# An antibody Fv against an AAA family ATPase from Rothia

A phenylalanine sits on a helix of this Rothia AAA family ATPase, its nonpolar ring just beyond a lysine and a glutamate. The site around it includes a second helix, a short strand and several arginines. No binder described here has been made or assayed; structures and outcomes alike are computed.

Target sequence: MITLVTGAPASGKSTYVRYHAKPGDVIIDLDKIKEFARGDEKLAARLRTAFENRMHTLTQDVWVVRTLTNPADRELYIRRHHVARVVELRAPGEILHSRARGRGDSQEVHEVIDRWLDQNPEMGSTPER

Starting Fv: VH: EVQLQQSGAELVKPGASVKLSCTASGFSLLSLSTHWVKQRPEKGLEWIGRILPLVEFPKYDPKFQDKATITADTSSNTAYLQLSSLTSEDTAVYYCAGDLDNYLDYWGQGTTLTVSS VL: DIQMTQSPASLSASVGETVTITCRASGNIGRHLAWYQQKQGKSPQLLVYNAKNLADGVPSRFSGSGSGTQYSLKINSLQPEDFGSYYCQHSVGFRATFGGGTKLEIK

Backbone model:
């Protein structure tokens, strides 16, 4: 079973997976792969594709971590990779930006946070009022 | 909990090869970036290299490029460090270490390798 | 490749003292810095990750600080169990590059 964990940068995706994954689960953190390949974007892209192709051959439960800012791209990703469960993490924009600043993230990360929030507005769900 | 269990001490002659093992439990090795670290007596930690077992992608420090081969067997949840053309300078404790979050969260107990005439 | 310069190489201190160990990177490593403690005859253990965050179970007398290229580990009110070796490490570029280490000895 493939679970996608998505959300803006600094929304706590990796922490969520560490808390909920069971022993034997496979964790594929594609945001982390980008960091590991810093300065070599072609390698980062090749590794991402290799991980995504390999995950379909696994019998274990899989957790995939990706930001996926655009909702249409996320829907395509879910269908393409047979994602069985989606976990979307949210935090207020001020908190996300504060975490990114504390991490020393670039202005580009702050722009991704803004785009993510703009493209993924909170649905009109009712917390109990 | 993730645990890394390493193979036992080795005593080998110069010029030989050795293959050290590191078996993970608690998480799949497929999720771990597995590293190998060398520590000679009274010396610091030296990074040898790492492997991403899911895609069989190793990376080495250039100092070890021609000395070490890192592999993994995902069916046995085991990573390996092979050292070739052994000399007395290879006498050390070798650690495997796991990386889930960009840091070496999990360490094996170490394997002592002694290279002696 | 980003190199780590750790200082001092050795340090003698008494129980109850406060000590600071520093690491300088040859280039900006951002938040990708960790500190490890290695007690005599044991495997290293993670103390601090992301420069400032204490690993689980690490006493609050330890603190990490720094940004860019300069980082510090501070140990307030040294305890007997704090003596041993300390290492910084960056993970930039698919590496785990260690500093040279600091041996903290009882005075």

Numbering runs sequentially along each chain. Binder residues carry VH or VL, and residues without a prefix belong to the target. Each variant is built on and compared with the baseline, the best design so far.

## VH F27L, V55A and F57L

All three changes shrink nonpolar side chains. VH F27 in CDR-H1 lies against I27, while in CDR-H2, VH V55 meets A50 and F51, and VH F57 meets L43 and L47.

If these changes go ahead, the baseline is predicted to remain the far better binder. No reliable pose emerges, perhaps because too much hydrophobic surface is removed at once.

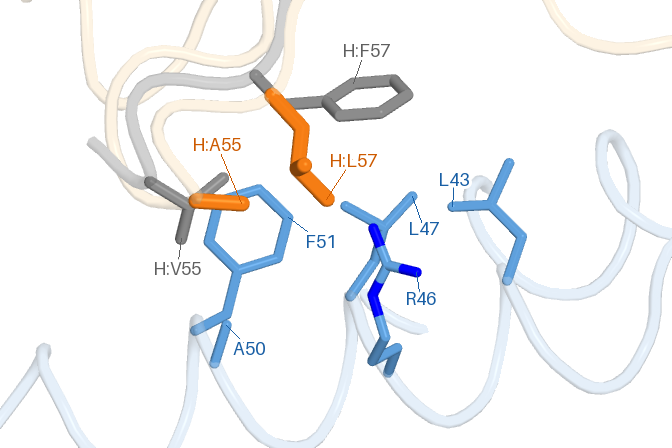
VH V55A and F57L near L43, L47, A50 and F51, with old side chains gray, new ones orange and target residues blue. Each close-up shows one of several predicted models, with close polar atoms joined by dashes; the description keeps to bonds found in a majority of the models.

## VH L52I and VL F94Y

VH L52 in CDR-H2 rests on F51. VL F94 in CDR-L3 contacts F36, A37 and L47 and forms a backbone hydrogen bond with F36.

The pair is predicted to be highly unfavorable for binding. The model cannot place the variant with confidence. Either isoleucine's earlier branch or tyrosine's hydroxyl could disturb a close nonpolar fit.

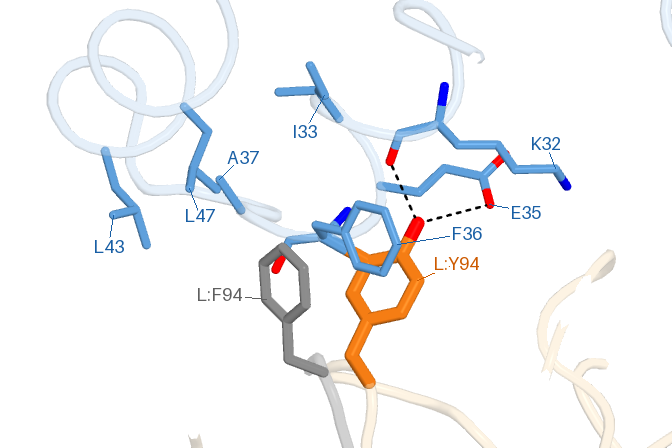
VL F94Y beside F36, A37, L43 and L47.

## VH F27L and D101Y

VH F27 touches I27, and VH D101 in CDR-H3 forms salt bridges with R18 and K32.

The combination is roughly binding-neutral in the prediction. VH L27 has no steady partner, and VH Y101 leans on R18. The VL V92 contact with R38 and the VL F94 backbone bond disappear. Tyrosine packing may partly replace ion pairing, but the contacts do not explain why so many losses are tolerated.

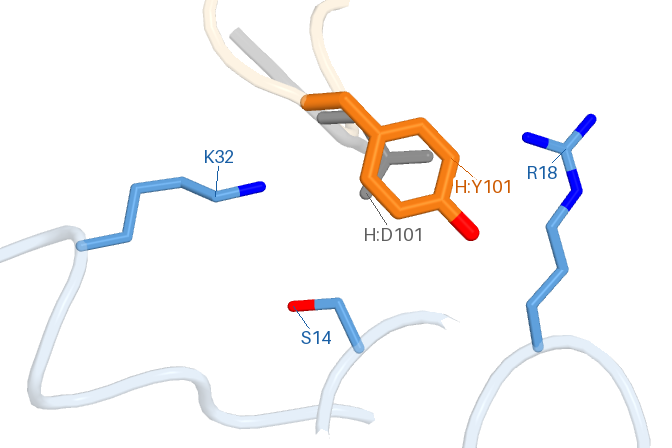
VH D101Y with S14, R18 and K32.

## VH S28N, L30M and D99E

In CDR-H1, VH S28 only grazes G24, D25 and V26, and VH L30 rests on V26. VH D99 in CDR-H3 brushes F36.

On this prediction, the changes would make binding stronger, and all three enter the baseline. VH N28 hydrogen-bonds to the backbones of P23 and G24, VH M30 reaches L58 as well as V26, and VH E99 packs against F36. Longer side chains plausibly close gaps, though none can be credited alone. Other contacts shift too: VL H32 gains R38, while VH N102 leaves F36 and VL F94 loses its backbone bond.

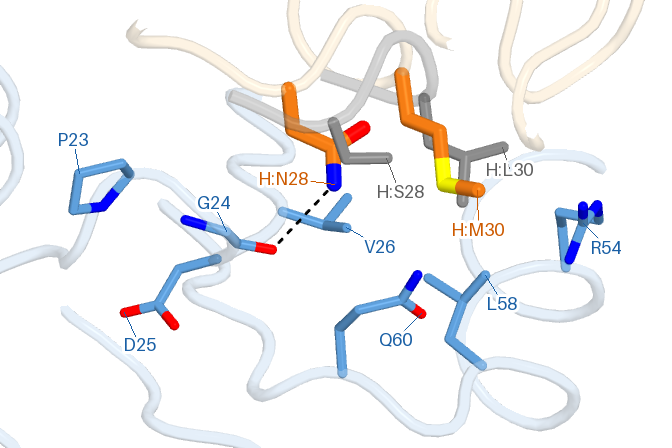
VH L30M and S28N near P23, G24, V26 and L58.

## VH S31W, VH V55Y and VL F94G

VH S31 in CDR-H1 touches I27 and hydrogen-bonds to its backbone. VH V55 meets A50 and F51, and VL F94 covers F36, A37, L43 and L47.

Introducing these changes sharply decreases predicted affinity, leaving no dependable pose. Large rings may crowd spaces suited to small residues, while glycine removes a broadly engaged side chain.

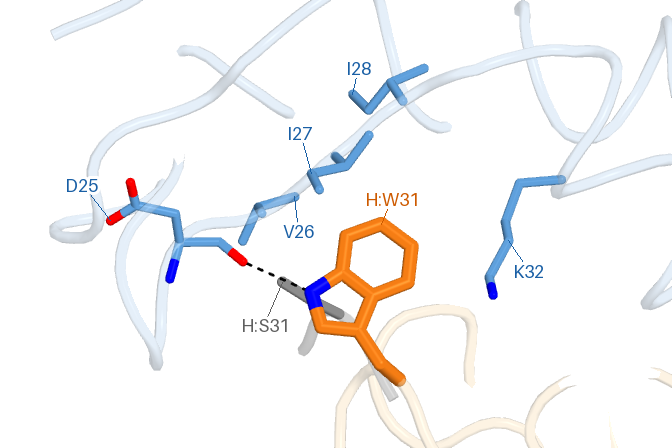
VH S31W beside V26, I27 and I28.

## VH L100S, VH D101N and VL G30R

VH L100 in CDR-H3 skims K32. VH D101 forms a salt bridge with R18 and a backbone hydrogen bond to K32. VL G30 in CDR-L1 just reaches R38.

With these changes, the baseline is expected to stay the better binder. VH S100 takes up a backbone bond to K32, but VH N101 loses R18, and VL R30 brings positive charge close to R38. Repulsion, together with nothing replacing the R18 contact, may explain the decline.

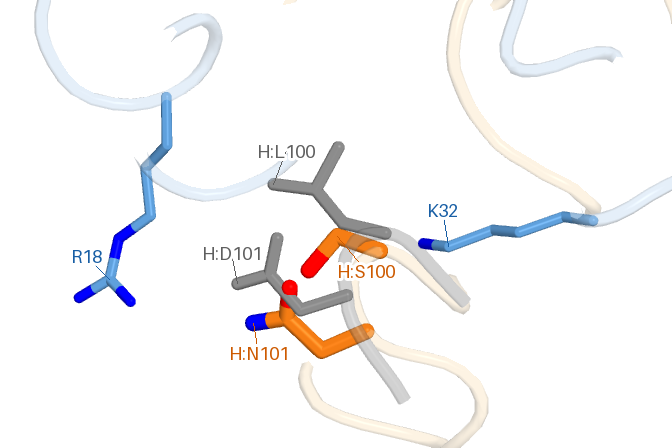
VH D101N and L100S with R18 and K32.

## VH L54Y, VL N53D and VL F94Y

VH L54 in CDR-H2 nestles among I28, F51, R54 and L58. VL N53 in CDR-L2 lightly touches G102 and R103, and VL F94 lies over the patch around F36.

The set is computed to be very unfavorable for binding, and its pose is unresolved. Tyrosine may be too large for the leucine's niche, although VL F94Y is again a suspect.

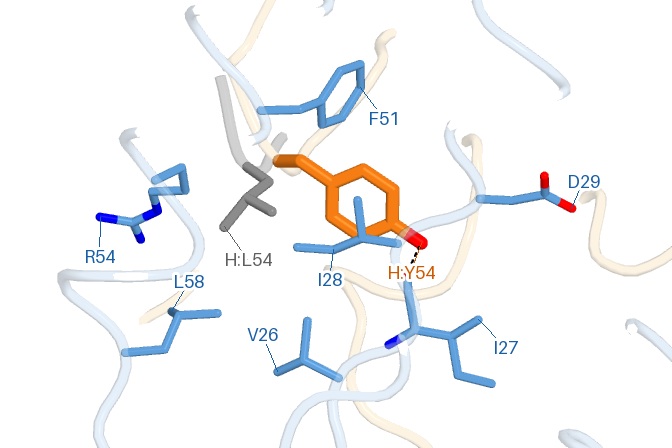
VH L54Y among I28, F51, R54 and L58.

## VH N28L, VH L54Y and VL F94L

VH N28 bonds to P23 and G24, VH L54 sits between I28 and the F51 helix, and VL F94 spans F36 to L47.

Together these are a large predicted loss for binding, with no trustworthy pose. Leucine offers neither asparagine's polar amide nor phenylalanine's flat face, and crowding by VH Y54 remains possible.

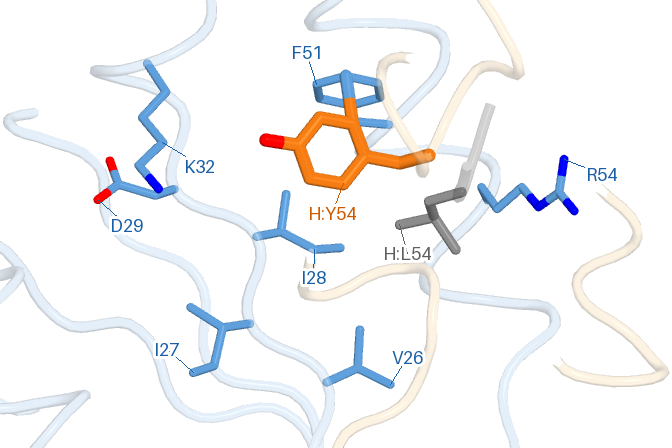
VH L54Y near I28, F51 and R54.

## VH N28F, VL R31Y and VL K52N

VH N28 holds the P23–G24 loop. VL R31 in CDR-L1 grazes G104, and VL K52 in CDR-L2 grazes R101 and G102.

On this prediction, the variant would bind much more weakly. VL Y31 hydrogen-bonds to E35 and contacts R103 and D105, and VL N52 bonds to the G102 backbone. However, VH F28 only brushes D25 and V26, VH M30 loses L58, and VH E99 loses F36. The new VL contacts apparently cannot offset a loosened VH grip.

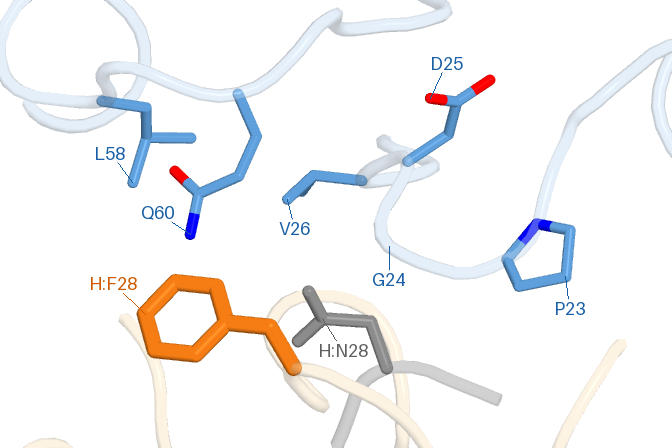
VH N28F near P23, G24, D25 and V26.

## VH F57L and VL F94D

Both phenylalanines contact L43 and L47, and VL F94 also covers F36 and A37.

Introducing the pair lowers predicted affinity. VH L57 now meets F36 and L47, while VL D94 scarcely reaches F36. VH L52 loses F51 and VH L54 loses L58, though VH D101 gains a salt bridge with K32. A carboxylate is probably a poor substitute for a ring on this nonpolar patch.

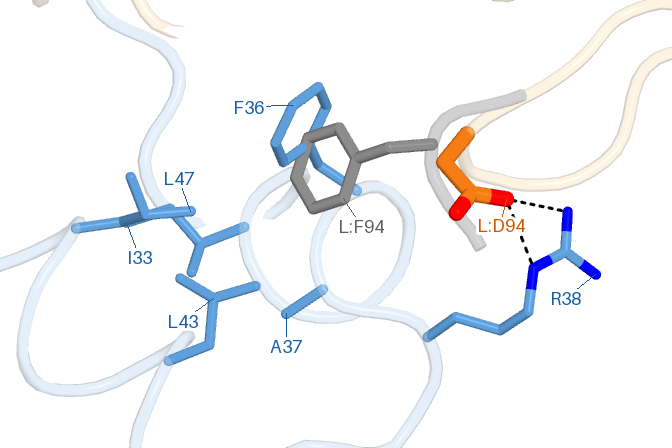
VL F94D facing F36, A37, L43 and L47.

## VH N28D and VL F94Y

VH N28 bonds to the backbones of P23 and G24, and VL F94 lies on F36, A37, L43 and L47.

If both changes go ahead, the baseline is predicted to be much the better binder. No convincing pose is found. Aspartate lacks the amide's hydrogen-bond donor, and tyrosine brings a hydroxyl to a hydrophobic surface; either could be responsible.

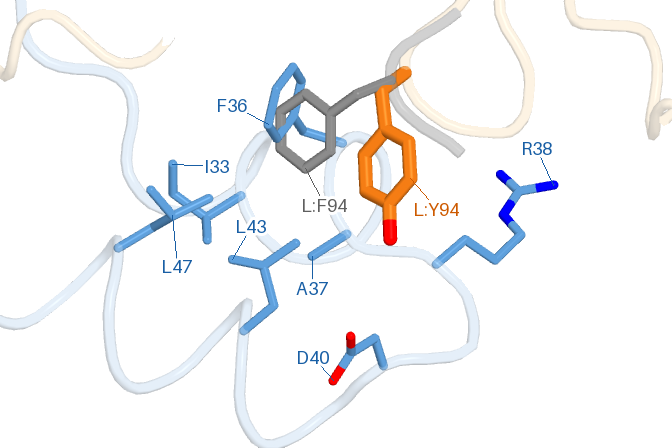
VL F94Y near F36, A37, L43 and L47.

## VH L104M and VL H32K

VH L104 in CDR-H3 has no steady target contact. VL H32 in CDR-L1 touches E35 and R38, hydrogen-bonding to the latter.

The pair is predicted to be favorable for binding and joins the baseline. VH M104 still has no steady partner, and VL K32 only skims E35 and D105. VH Y106 gains a hydrogen bond to R18, while VH E99 loses F36 and VL F94 loses L43. Lysine may suit its acidic neighbors and methionine may reshape the loop, but the contacts offer no clear explanation.

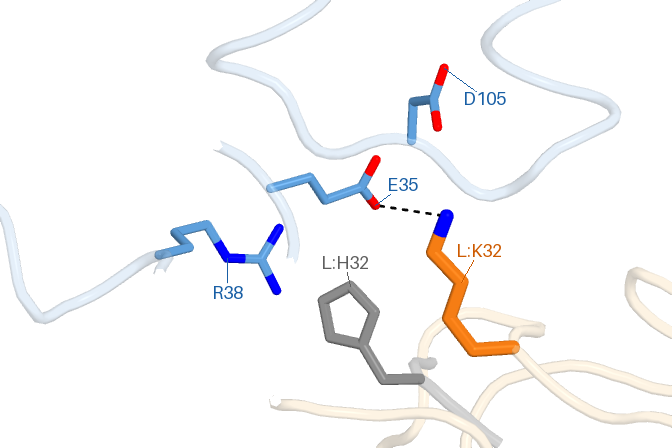
VL H32K with E35, R38 and D105.

## VH V55I and D101E

VH V55 rests on A50 and F51, and VH D101 is ion-paired with R18.

These changes are about binding-neutral in the model and are not retained. VH I55 and E101 keep the same partners, and VH E101 and E99 add a backbone bond and a salt bridge, respectively, to K32. Both positions seem to tolerate an extra carbon when the chemistry is preserved.

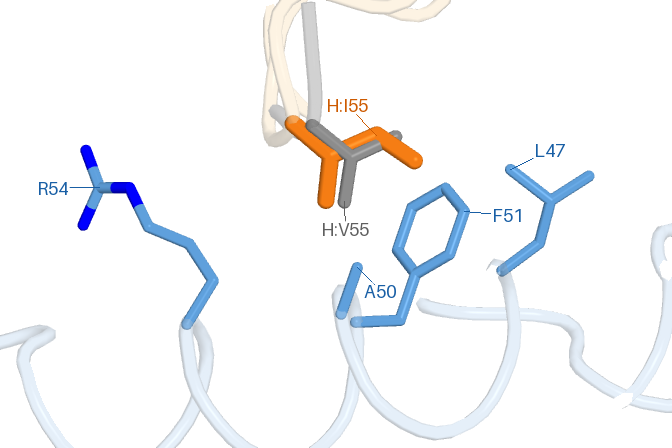
VH V55I against A50 and F51.

## VH L52H and D105S

VH L52 touches F51, whereas VH D105 in CDR-H3 has no consistent target partner.

On this prediction, the changes would make binding far weaker. The pose is uncertain. Histidine, like isoleucine earlier, may fail to reproduce leucine's fit against F51, though losing the aspartate could also unsettle CDR-H3.

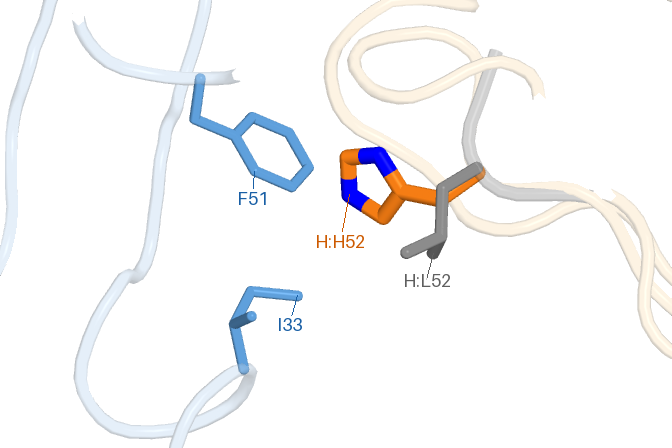
VH L52H near I33 and F51, with the variant laid onto the earlier design's pose.

## VH L54K, E99I and N102Y

VH L54 contacts I28, F51, R54 and L58. In CDR-H3, VH E99 brushes F36 and VH N102 makes no lasting contact.

Introducing all three greatly decreases predicted affinity, and no credible pose remains. Lysine would put positive charge in a largely nonpolar niche beside R54, and the other changes could distort CDR-H3.

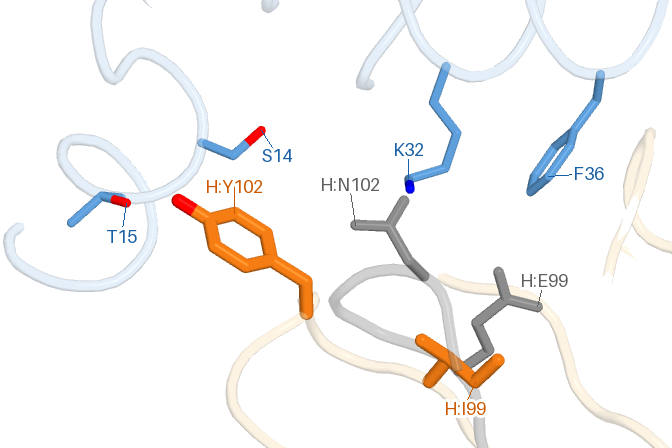
VH N102Y and E99I near K32 and F36, with the variant laid onto the earlier design's pose.

## VH V55I, D101E and N102H

VH V55 meets A50 and F51, VH D101 pairs with R18, and VH N102 has no steady partner.

If these changes go ahead, the baseline is expected to be roughly matched, so it stands. VH I55 and E101 preserve those contacts, VH H102 just touches K32, and VH L100 loses R18. Compared with VH V55I and D101E alone, histidine appears to add little.

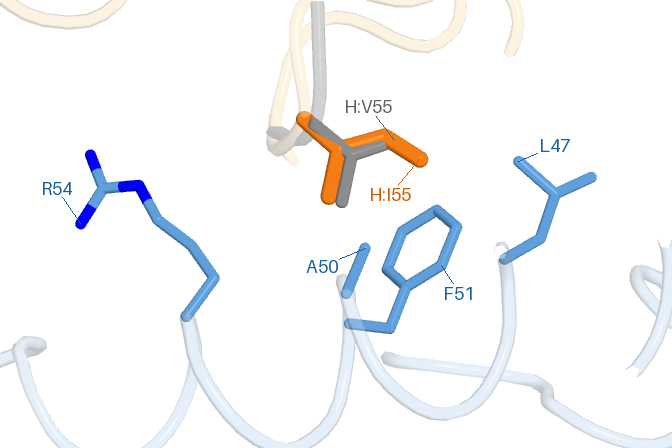
VH V55I beside A50 and F51.

## The resulting design

The best design carries VH S28N, L30M, D99E and L104M with VL H32K. It is predicted to bind far better than the start, with moderate confidence in the modelled interface.

Final Fv: VH: EVQLQQSGAELVKPGASVKLSCTASGFNLMSLSTHWVKQRPEKGLEWIGRILPLVEFPKYDPKFQDKATITADTSSNTAYLQLSSLTSEDTAVYYCAGELDNYMDYWGQGTTLTVSS VL: DIQMTQSPASLSASVGETVTITCRASGNIGRKLAWYQQKQGKSPQLLVYNAKNLADGVPSRFSGSGSGTQYSLKINSLQPEDFGSYYCQHSVGFRATFGGGTKLEIK

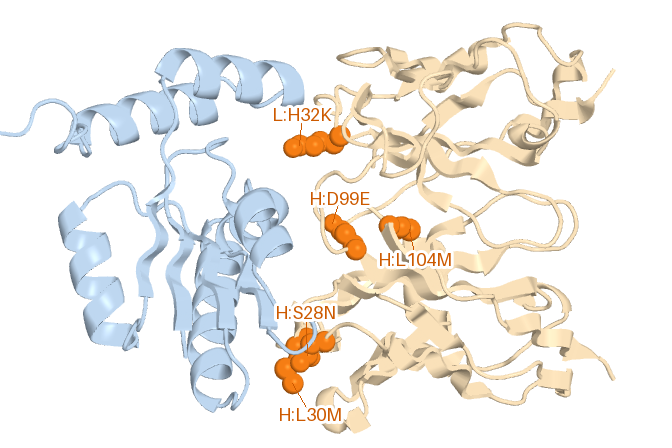
The final complex, with the target pale blue, the binder pale orange and side chains that differ from the start as orange spheres.

## What the target wants

The predictions favor a closely fitted hydrophobic core: leucines at VH 52 and 54 against F51, valine or isoleucine at VH 55, and phenylalanines at VH 57 and VL 94 over L47 and its neighbors. Every variant replacing VH L52, VH L54 or VL F94 fares worse, though always with other changes present.

Along the V26–I28 strand, they favor methionine at VH 30 and a small hydrogen-bonding serine at VH 31. Asparagine is preferred at VH 28, although its loop bonds are not evident in the final model. R18 accepts aspartate or glutamate at VH 101, and apparently tyrosine, while lysine at VL 32 is compatible with the acidic E35 and D105.

Since the changes come in groups, the cautions are inferences: avoid charge or added bulk in the core, large rings beside the strand, and positive charge at VL 30 facing R38.